The target was a VapC family toxin of a type II toxin-antitoxin system from Methanothrix, and the starting design was a helical minibinder of 93 residues.

Target sequence: MESLIFVDSNIWCYYFDRSAKEHNAVSKSLEQVLEDGVAINTVVAMEVAHYLIKSLGPEGKRKMDVFLSYPMEELGTRRLMTHDRAFKRLDFIDVVDPVS

Starting design: KIYILNIFLLIGAMLPLLRKGLISTDEVIDLAKEIKDKDEDFYKIAKEIGINYYNDFIAKISDEDLDDDEIDEIFFESMKDLYKAIKEELKKQ

In silico complex, binder last:
């Protein structure tokens, strides 16, 4: 995987929530990188699971189960997909904002 | 598709605390700068800590008897405890 990208929890939340105004832009960008492979950490997984089980009711629990079924492996990357502008202040990270 | 644990483990842990106002954006940035220079031994320990809290959290919220307030309490306590555990590990450097 030449372009592995770490995907922030808010991006996953926008992806799973069709009512979010960011959903369409996020879905277009995320689906392009999912073919190449994406990275998360355990904290992102916890935050997304928390969001899904609370915010979307029974449908959220089903999406949580799907999300947690993805395999975990250990690799590193400098690329971060996020809409949070604070991360642009880190000069060792390459920020990709799918909403902008 | 391949999902991995990233070297930015602690950046993710800071987001829930930042959203609740428990830490500032500047604290997140400073901590991220401190963590980026740590060696592989730190990242291995931090990954194990994160996996332990993740597994514990998923087990707890998979109980169908929990209400929203109980799920929130478990989540935010887990995030605070994870943050403290990582901060303690940083002090050993």
């Amino acid at each position: 995987m030449e372009s592995l990208i770490f995907v922030d929890s808010n991006i996953w939340c926008y992806y799973f929530d069709r009512s979010a105004k960011e959903h369409n832009a996020v879905s277009k960008s995320l689906e392009q990188v999912l073919e190449d492979g994406v990275a998360i950490n355990t904290v992102v997984a916890m935050e997304v699971a928390h969001y899904l089980i609370k915010s979307l009711g029974p449908e959220g629990k089903r999406k949580m189960d799907v999300f947690l079924s993805y395999p975990m492996e250990e690799l590193g990357t400098r690329r971060l997909m996020t809409h949070d502008r604070a991360f642009k202040r880190l000069d060792f990270i390459d920020v990709v904002d799918p909403v902008s | 598709k391949i999902y991995i644990l990233n070297i930015f483990l602690l950046i993710g842990a800071m987001l829930p605390l930042l959203r609740k106002g428990l830490i500032s954006t500047d604290e997140v940035i400073d901590l991220a700068k401190e963590i980026k220079d740590k060696d592989e031994d730190f990242y291995k320990i931090a990954k194990e800590i994160g996996i332990n809290y993740y597994n514990d959290f998923i087990a707890k919220i998979s109980d169908e008897d929990l209400d929203d307030d109980e799920i929130d309490e478990i989540f935010f306590e887990s995030m605070k405890d994870l943050y403290k555990a990582i901060k303690e590990e940083l002090k050993k450097q």

Nothing was assayed: every structure and every effect on binding was predicted by a model.

The binder's N-terminus made backbone hydrogen bonds with target Ile40, Pro71 and Glu73, and helix 1 ran on past target Val43 and Phe87. Helix 2 lay against target Arg89, Leu90 and Phe92, while helices 3 and 4 covered the target helix running from Thr42 to Lys54. Each step modified the current lead, the best design up to that point.

## Step 1: positions 4 and 75

With p.Ile4Tyr and p.Phe75Met, predicted binding suffered. Binder Ile4, in helix 1, had packed against target Leu4, Ala39 and Glu73 to Leu75, and Phe75, in helix 4, against target Met46, Glu47 and His50. The variant could not be placed reliably, leaving the role of each substitution open.

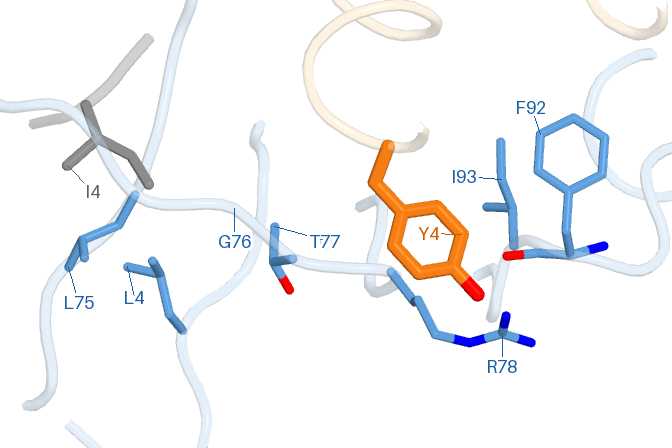
Close-up of p.Ile4Tyr laid onto the earlier pose near target Leu75, Thr77 and Phe92, with the old side chain gray, the new one orange and target residues blue. The close-ups each come from a single predicted structure, whose polar contacts are dashed; the discussion ignores those that don't recur across predictions.

## Step 2: positions 2 and 50

Modelled binding after p.Ile2Lys and p.Gly50Tyr was reduced. Binder Ile2, in the N-terminal loop, had only grazed target Val38 and Ala39, while the backbone of Gly50, in helix 3, had hydrogen-bonded to target Thr42. No dependable pose emerged; so close an approach may have left no room for a ring.

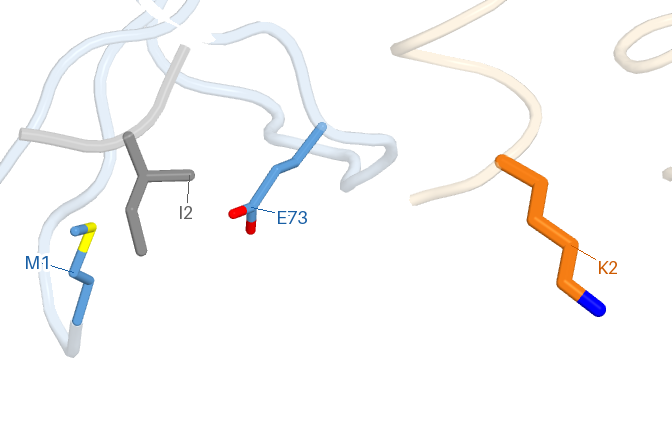
Close-up of p.Ile2Lys laid onto the earlier pose, with target Met1 and Glu73.

## Step 3: positions 47 and 57

The predicted effect of p.Lys47Glu and p.Phe57Val, both in helix 3, was poorer engagement. Binder Lys47 had formed a salt bridge with target Glu74, and Phe57 had rested on target Met46 and His50. The variant's placement was uncertain, and either charge repulsion or the loss of the ring could have contributed.

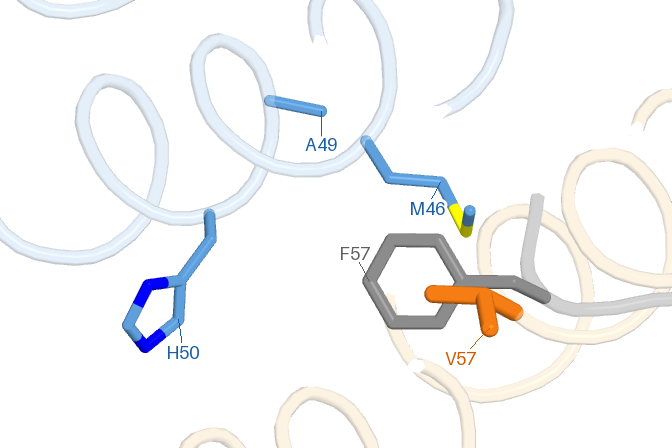
Close-up of p.Phe57Val with target Met46, Ala49 and His50.

## Step 4: positions 58 and 79

Against the current lead, p.Ile58Phe with p.Met79Tyr was computed to bind more weakly. Binder Ile58, in helix 3, had touched target Leu68, and Met79, in helix 4, target Val43 and Met46. Rigid rings may have crowded these nonpolar sites, but there was no trustworthy pose to confirm it.

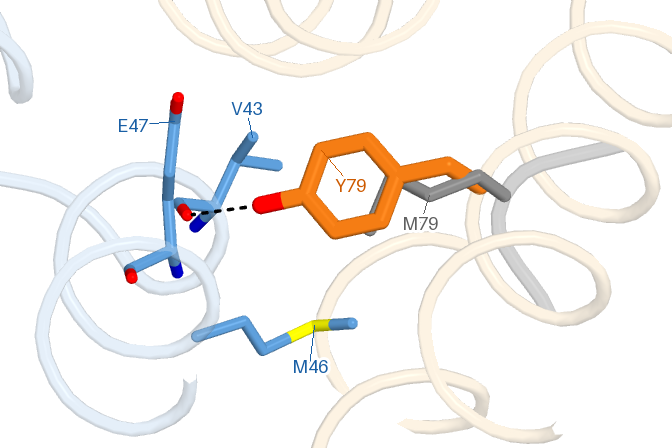
Close-up of p.Met79Tyr with target Val43, Met46 and Glu47.

## Step 5: position 4

For p.Ile4Tyr alone, the predicted strength of binding held, and the lead was retained. The tyrosine kept the backbone bond to target Glu73, lost the one to Ile40, and packed on target Ile40, Asn41 and Met72 instead of the isoleucine's partners. This tolerance suggested that step 1 had suffered from p.Phe75Met or from the combination.

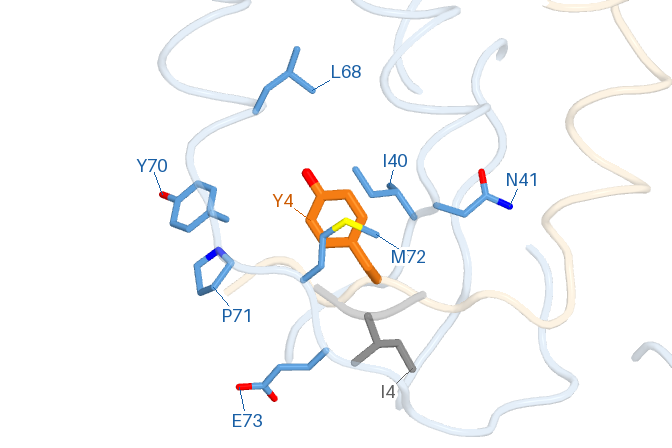
Close-up of p.Ile4Tyr with target Ile40, Asn41, Met72 and Glu73.

## Step 6: position 54

With p.Tyr54Met, predicted binding was essentially unaffected. Binder Tyr54, in helix 3, had spanned target Thr42, Ala45, Met46, Leu68 and Met72. Methionine no longer reached Leu68 or Met72, but its flexible nonpolar chain apparently covered enough of the patch. It was not adopted.

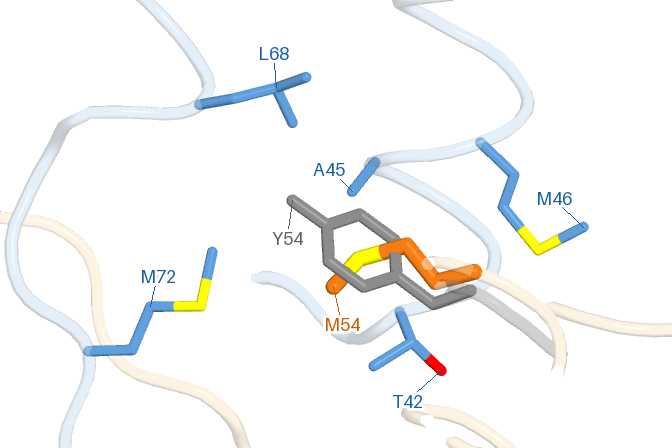
Close-up of p.Tyr54Met with target Thr42, Ala45, Met46, Leu68 and Met72.

## Step 7: positions 3 and 36

Modelled binding after p.Tyr3Phe and p.Lys36Met was about the same, so neither was kept. Binder Tyr3 had packed on target Trp12, Val38, Ile40 and Tyr70, whereas phenylalanine found no stable partner in a shifted pose. In helix 2, methionine only brushed target Phe92, on which Lys36 had rested. The contacts did not explain why these losses cost so little.

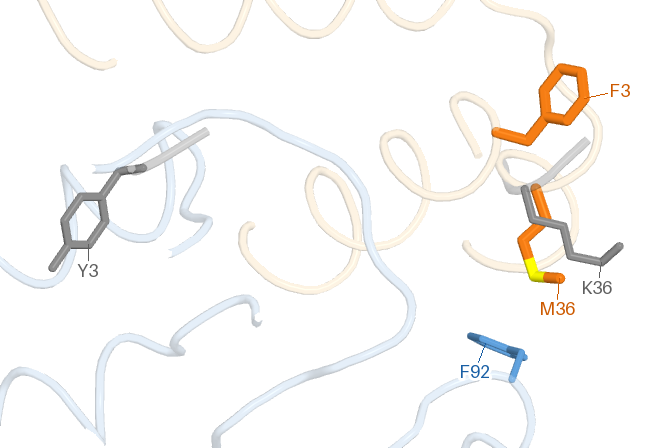
Close-up of p.Tyr3Phe and p.Lys36Met with target Phe92, the old binder laid onto the new pose.

## Step 8: position 25

Under p.Thr25Met, computed engagement was comparable to the current lead's. Binder Thr25, in helix 2, had hardly reached target Ala86 and Arg89; the longer methionine packed on target Ala86 and Phe87. Binder Ile58 meanwhile left target Leu68, perhaps offsetting the gain, and the lead stood.

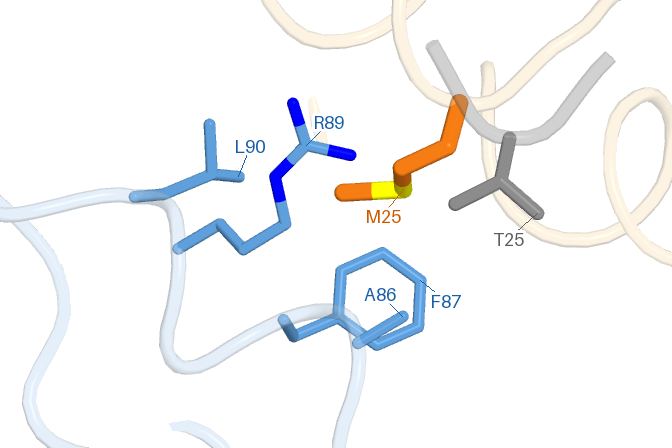
Close-up of p.Thr25Met with target Ala86, Phe87, Arg89 and Leu90.

## Step 9: positions 5 and 13

Against the current lead, p.Leu5Glu with p.Ala13Thr was predicted to bind more strongly, and both were carried forward. Binder Leu5 had packed on target Asn41 and Thr42 and paired its backbone with Glu73; glutamate instead hydrogen-bonded to the backbone of target Gly76. Binder Thr13 touched target Val43, as alanine had.

Elsewhere in helix 1, binder Ile4 now met target Thr77, Ile7 met target Phe92, and Phe8 met target Leu80. This reseating plausibly drove the gain, although neither substitution was tested alone.

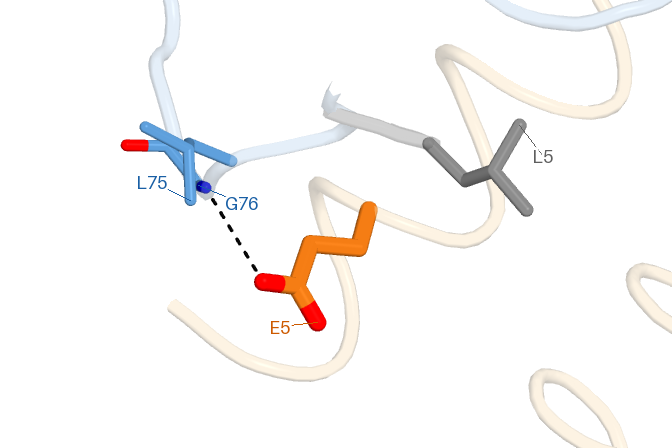
Close-up of p.Leu5Glu with target Leu75 and Gly76, the old binder laid onto the new pose.

## Step 10: position 54

For p.Tyr54Phe, the predicted strength of binding shrank. Without its hydroxyl, the ring kept target Thr42, Ala45, Met46 and Leu68 but lost Met72, and binder Ile58 slipped off target Leu68. This was an incomplete explanation, since methionine had also lacked the hydroxyl and missed Met72 without penalty in the earlier lead.

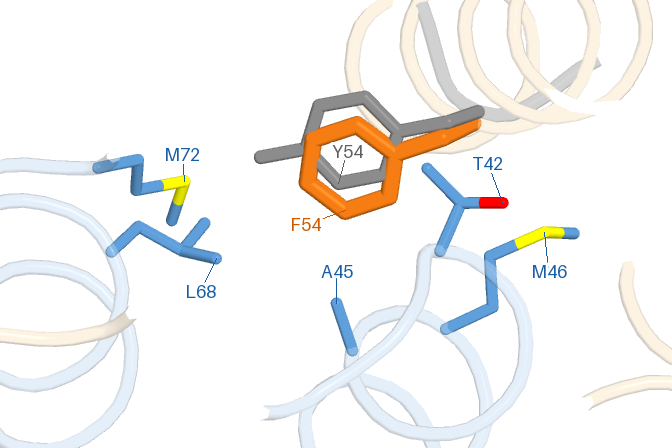
Close-up of p.Tyr54Phe with target Thr42, Ala45, Met46, Leu68 and Met72.

## Step 11: positions 9 and 57

With p.Leu9Tyr and p.Phe57Ser, predicted binding suffered badly. Binder Leu9, in helix 1, had by now only skimmed target Asn41, while Phe57 still covered target Met46 and His50. No reliable pose was found. A small polar serine could hardly replace that cover, though the added bulk at position 9 may also have mattered.

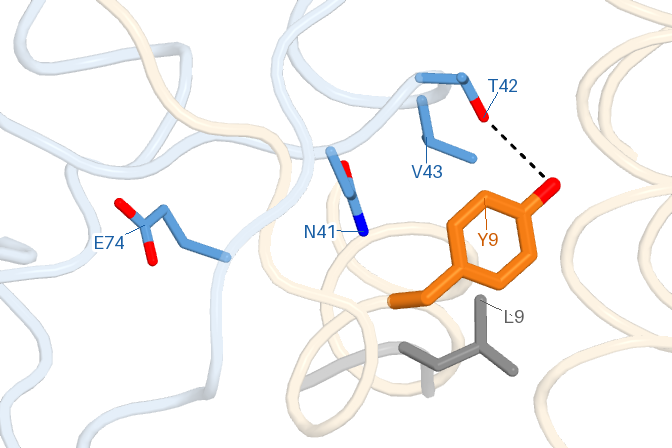
Close-up of p.Leu9Tyr with target Asn41, Thr42, Val43 and Glu74.

## Step 12: positions 51 and 71

Modelled binding after p.Ile51Tyr and p.Ile71Phe was reduced. In helix 3, tyrosine turned a glancing contact with target Thr42 into packing; in helix 4, phenylalanine added target His50 to the existing Ile53 and Lys54. However, binder Phe57 lost target His50, Ile58 lost target Leu68, and Ile4 lost target Thr77. The larger rings may have displaced more useful contacts than they made.

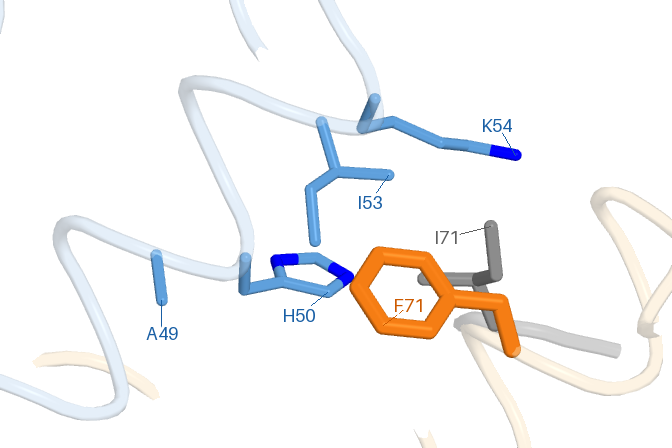
Close-up of p.Ile71Phe with target Ala49, His50, Ile53 and Lys54.

## Step 13: positions 54 and 75

The predicted effect of p.Tyr54Val and p.Phe75Gln was far poorer engagement. Binder Tyr54 had covered the patch around target Met46 and Leu68, and Phe75 had lain on target Glu47 and His50. The model could not settle on a pose, plausibly because a short side chain and a polar one stripped much of the cover from the same target helix.

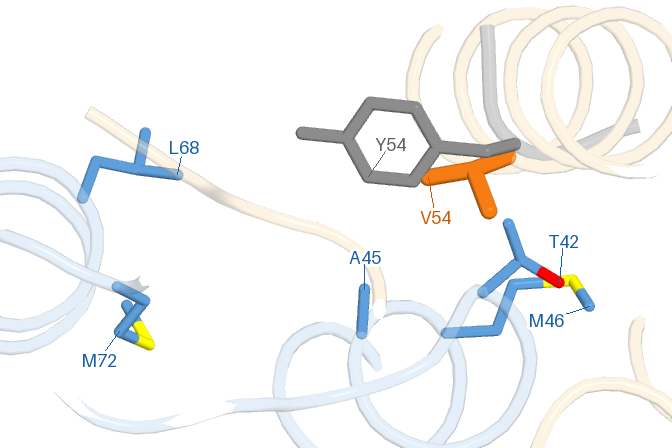
Close-up of p.Tyr54Val with target Thr42, Ala45, Met46, Leu68 and Met72.

## Step 14: positions 4 and 51

Against the current lead, p.Ile4Leu with p.Ile51Met was computed to be roughly equivalent. Binder Leu4 exchanged target Thr77 for Arg78, and Met51 sat more fully on target Thr42 than isoleucine had. These conservative swaps seemed to add little, and neither was kept.

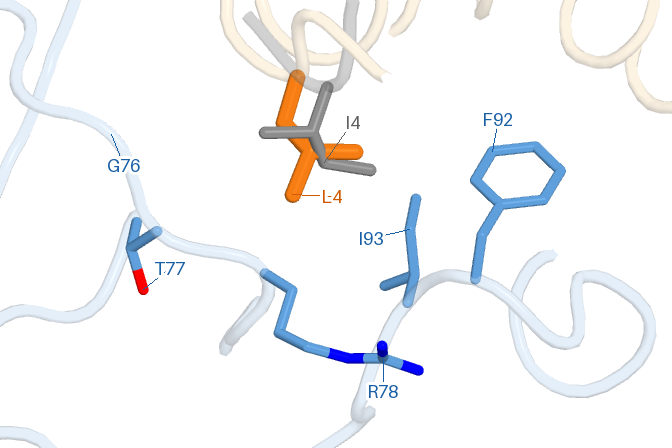
Close-up of p.Ile4Leu with target Thr77, Arg78, Phe92 and Ile93.

## Step 15: position 4

For p.Ile4Tyr on the current lead, the predicted strength of binding grew, and the variant took over. Where binder Ile4 had packed only on target Thr77, tyrosine also reached Arg78, Phe92 and Ile93 and hydrogen-bonded to the Phe92 backbone. The same substitution had been neutral in step 5, when it faced target Ile40 and Met72. The reseating in step 9 had probably brought it within reach of a site suited to a long, polar-tipped ring.

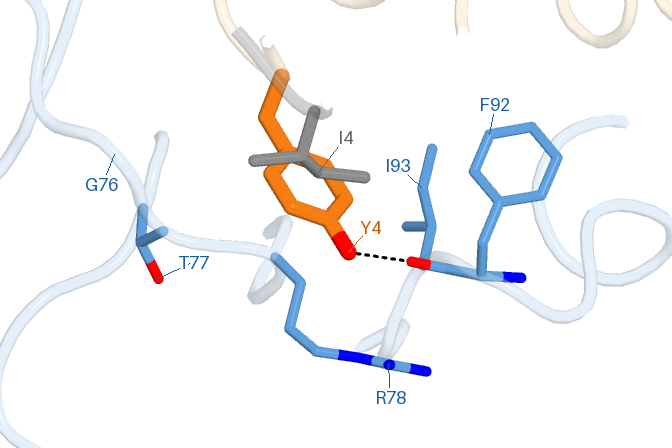
Close-up of p.Ile4Tyr with target Thr77, Arg78, Phe92 and Ile93.

## Step 16: positions 57 and 75

With p.Phe57Lys and p.Phe75Trp, predicted binding suffered heavily. Binder Lys57 made no lasting contact where phenylalanine had covered target Met46 and His50, while Trp75 simply kept target Met46, Glu47 and His50. Binder Tyr54 also lost target Thr42. The missing ring at position 57 was the likelier cause, but crowding by tryptophan could not be excluded.

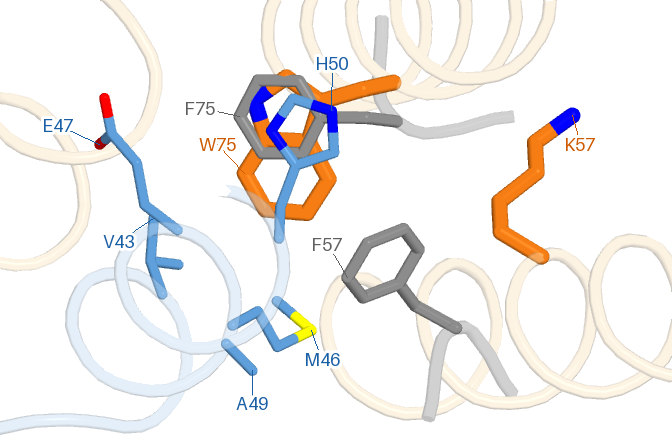
Close-up of p.Phe75Trp and p.Phe57Lys with target Met46, Glu47 and His50.

## Step 17: positions 7 and 15

Modelled binding after p.Ile7Val and p.Leu15Lys, both in helix 1, was improved, and the pair entered the lead. Binder Val7 stayed on target Phe92. Lys15 preserved the leucine's packing on target Phe87 and added a salt bridge to target Asp8 and a hydrogen bond to Ser9. Lysine's nonpolar stem and charged tip suited this mixed surface and probably explained the gain, though it was not isolated. Binder Tyr4 lost its hydrogen bond to target Phe92, so that bond appeared dispensable.

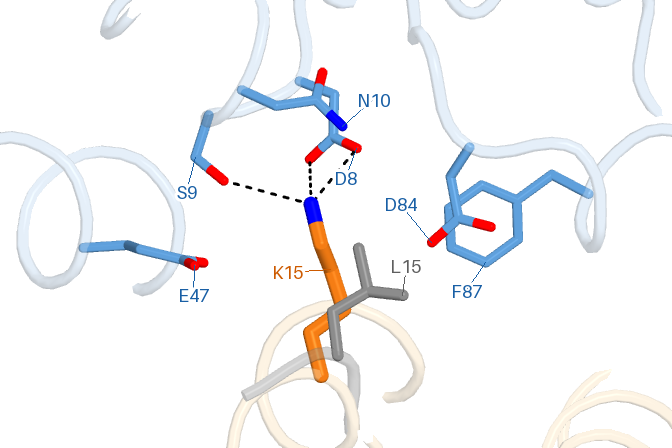
Close-up of p.Leu15Lys with target Asp8, Ser9 and Phe87.

## Step 18: positions 28 and 50

The predicted effect of p.Val28Ala and p.Gly50Glu was much poorer engagement. In helix 2, alanine gave up the valine's faint contact with target Phe87. Binder Glu50 packed on and hydrogen-bonded to target Thr42, which glycine had only grazed, but the pose moved and binder Tyr4 lost target Thr77, Arg78 and Phe92. Making room for the glutamate may have dislodged helix 1.

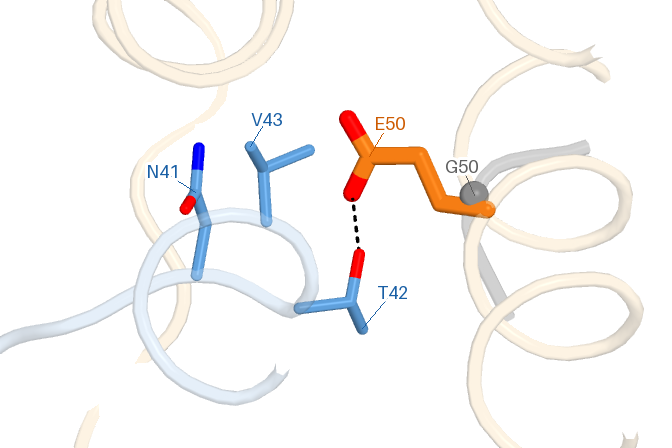
Close-up of p.Gly50Glu with target Asn41, Thr42 and Val43.

## The final design

The best design was the lead from step 17, carrying p.Ile4Tyr, p.Leu5Glu, p.Ile7Val, p.Ala13Thr and p.Leu15Lys, all in helix 1. It was predicted to bind far better than the start, with a confidently modelled interface.

Final sequence: KIYYENVFLLIGTMKPLLRKGLISTDEVIDLAKEIKDKDEDFYKIAKEIGINYYNDFIAKISDEDLDDDEIDEIFFESMKDLYKAIKEELKKQ

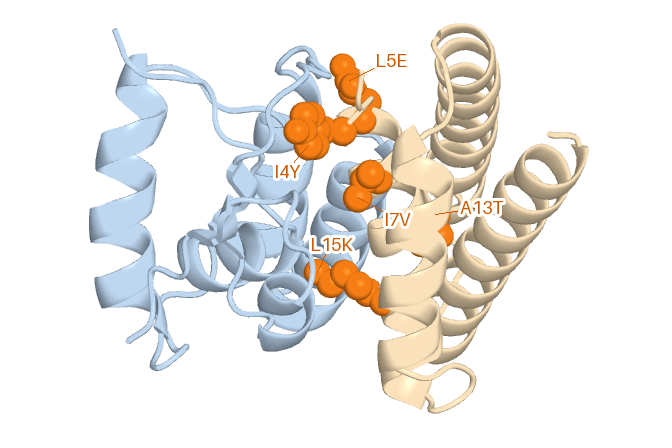
The whole final complex, with the target pale blue, the binder pale orange and side chains that differ from the start as orange spheres.

## What the predictions favored

Along helix 1, the predictions favored tyrosine at binder position 4 against target Thr77, Arg78, Phe92 and Ile93, with Glu5 bonded to the target Gly76 backbone. The preferred design also placed nonpolar side chains at positions 7, 8, 9 and 11, and a long positive one at 15, lying across target Phe87 toward Asp8. It retained salt bridges from binder Arg19, Asp26 and Asp72 to target Glu47, Arg89 and Lys54, respectively.

Around target Met46 and His50, the predictions favored keeping binder Tyr54, Phe57, Phe75 and Met79, although methionine was tolerated at 54 in the starting design. They argued against replacing either phenylalanine, adding a large side chain at Gly50, or introducing rings at 51, 58, 71 and 79. Those warnings all came from paired substitutions, so individual blame remained uncertain. Extra local contacts were a poor guide on their own, especially when they came with a loss of established packing elsewhere.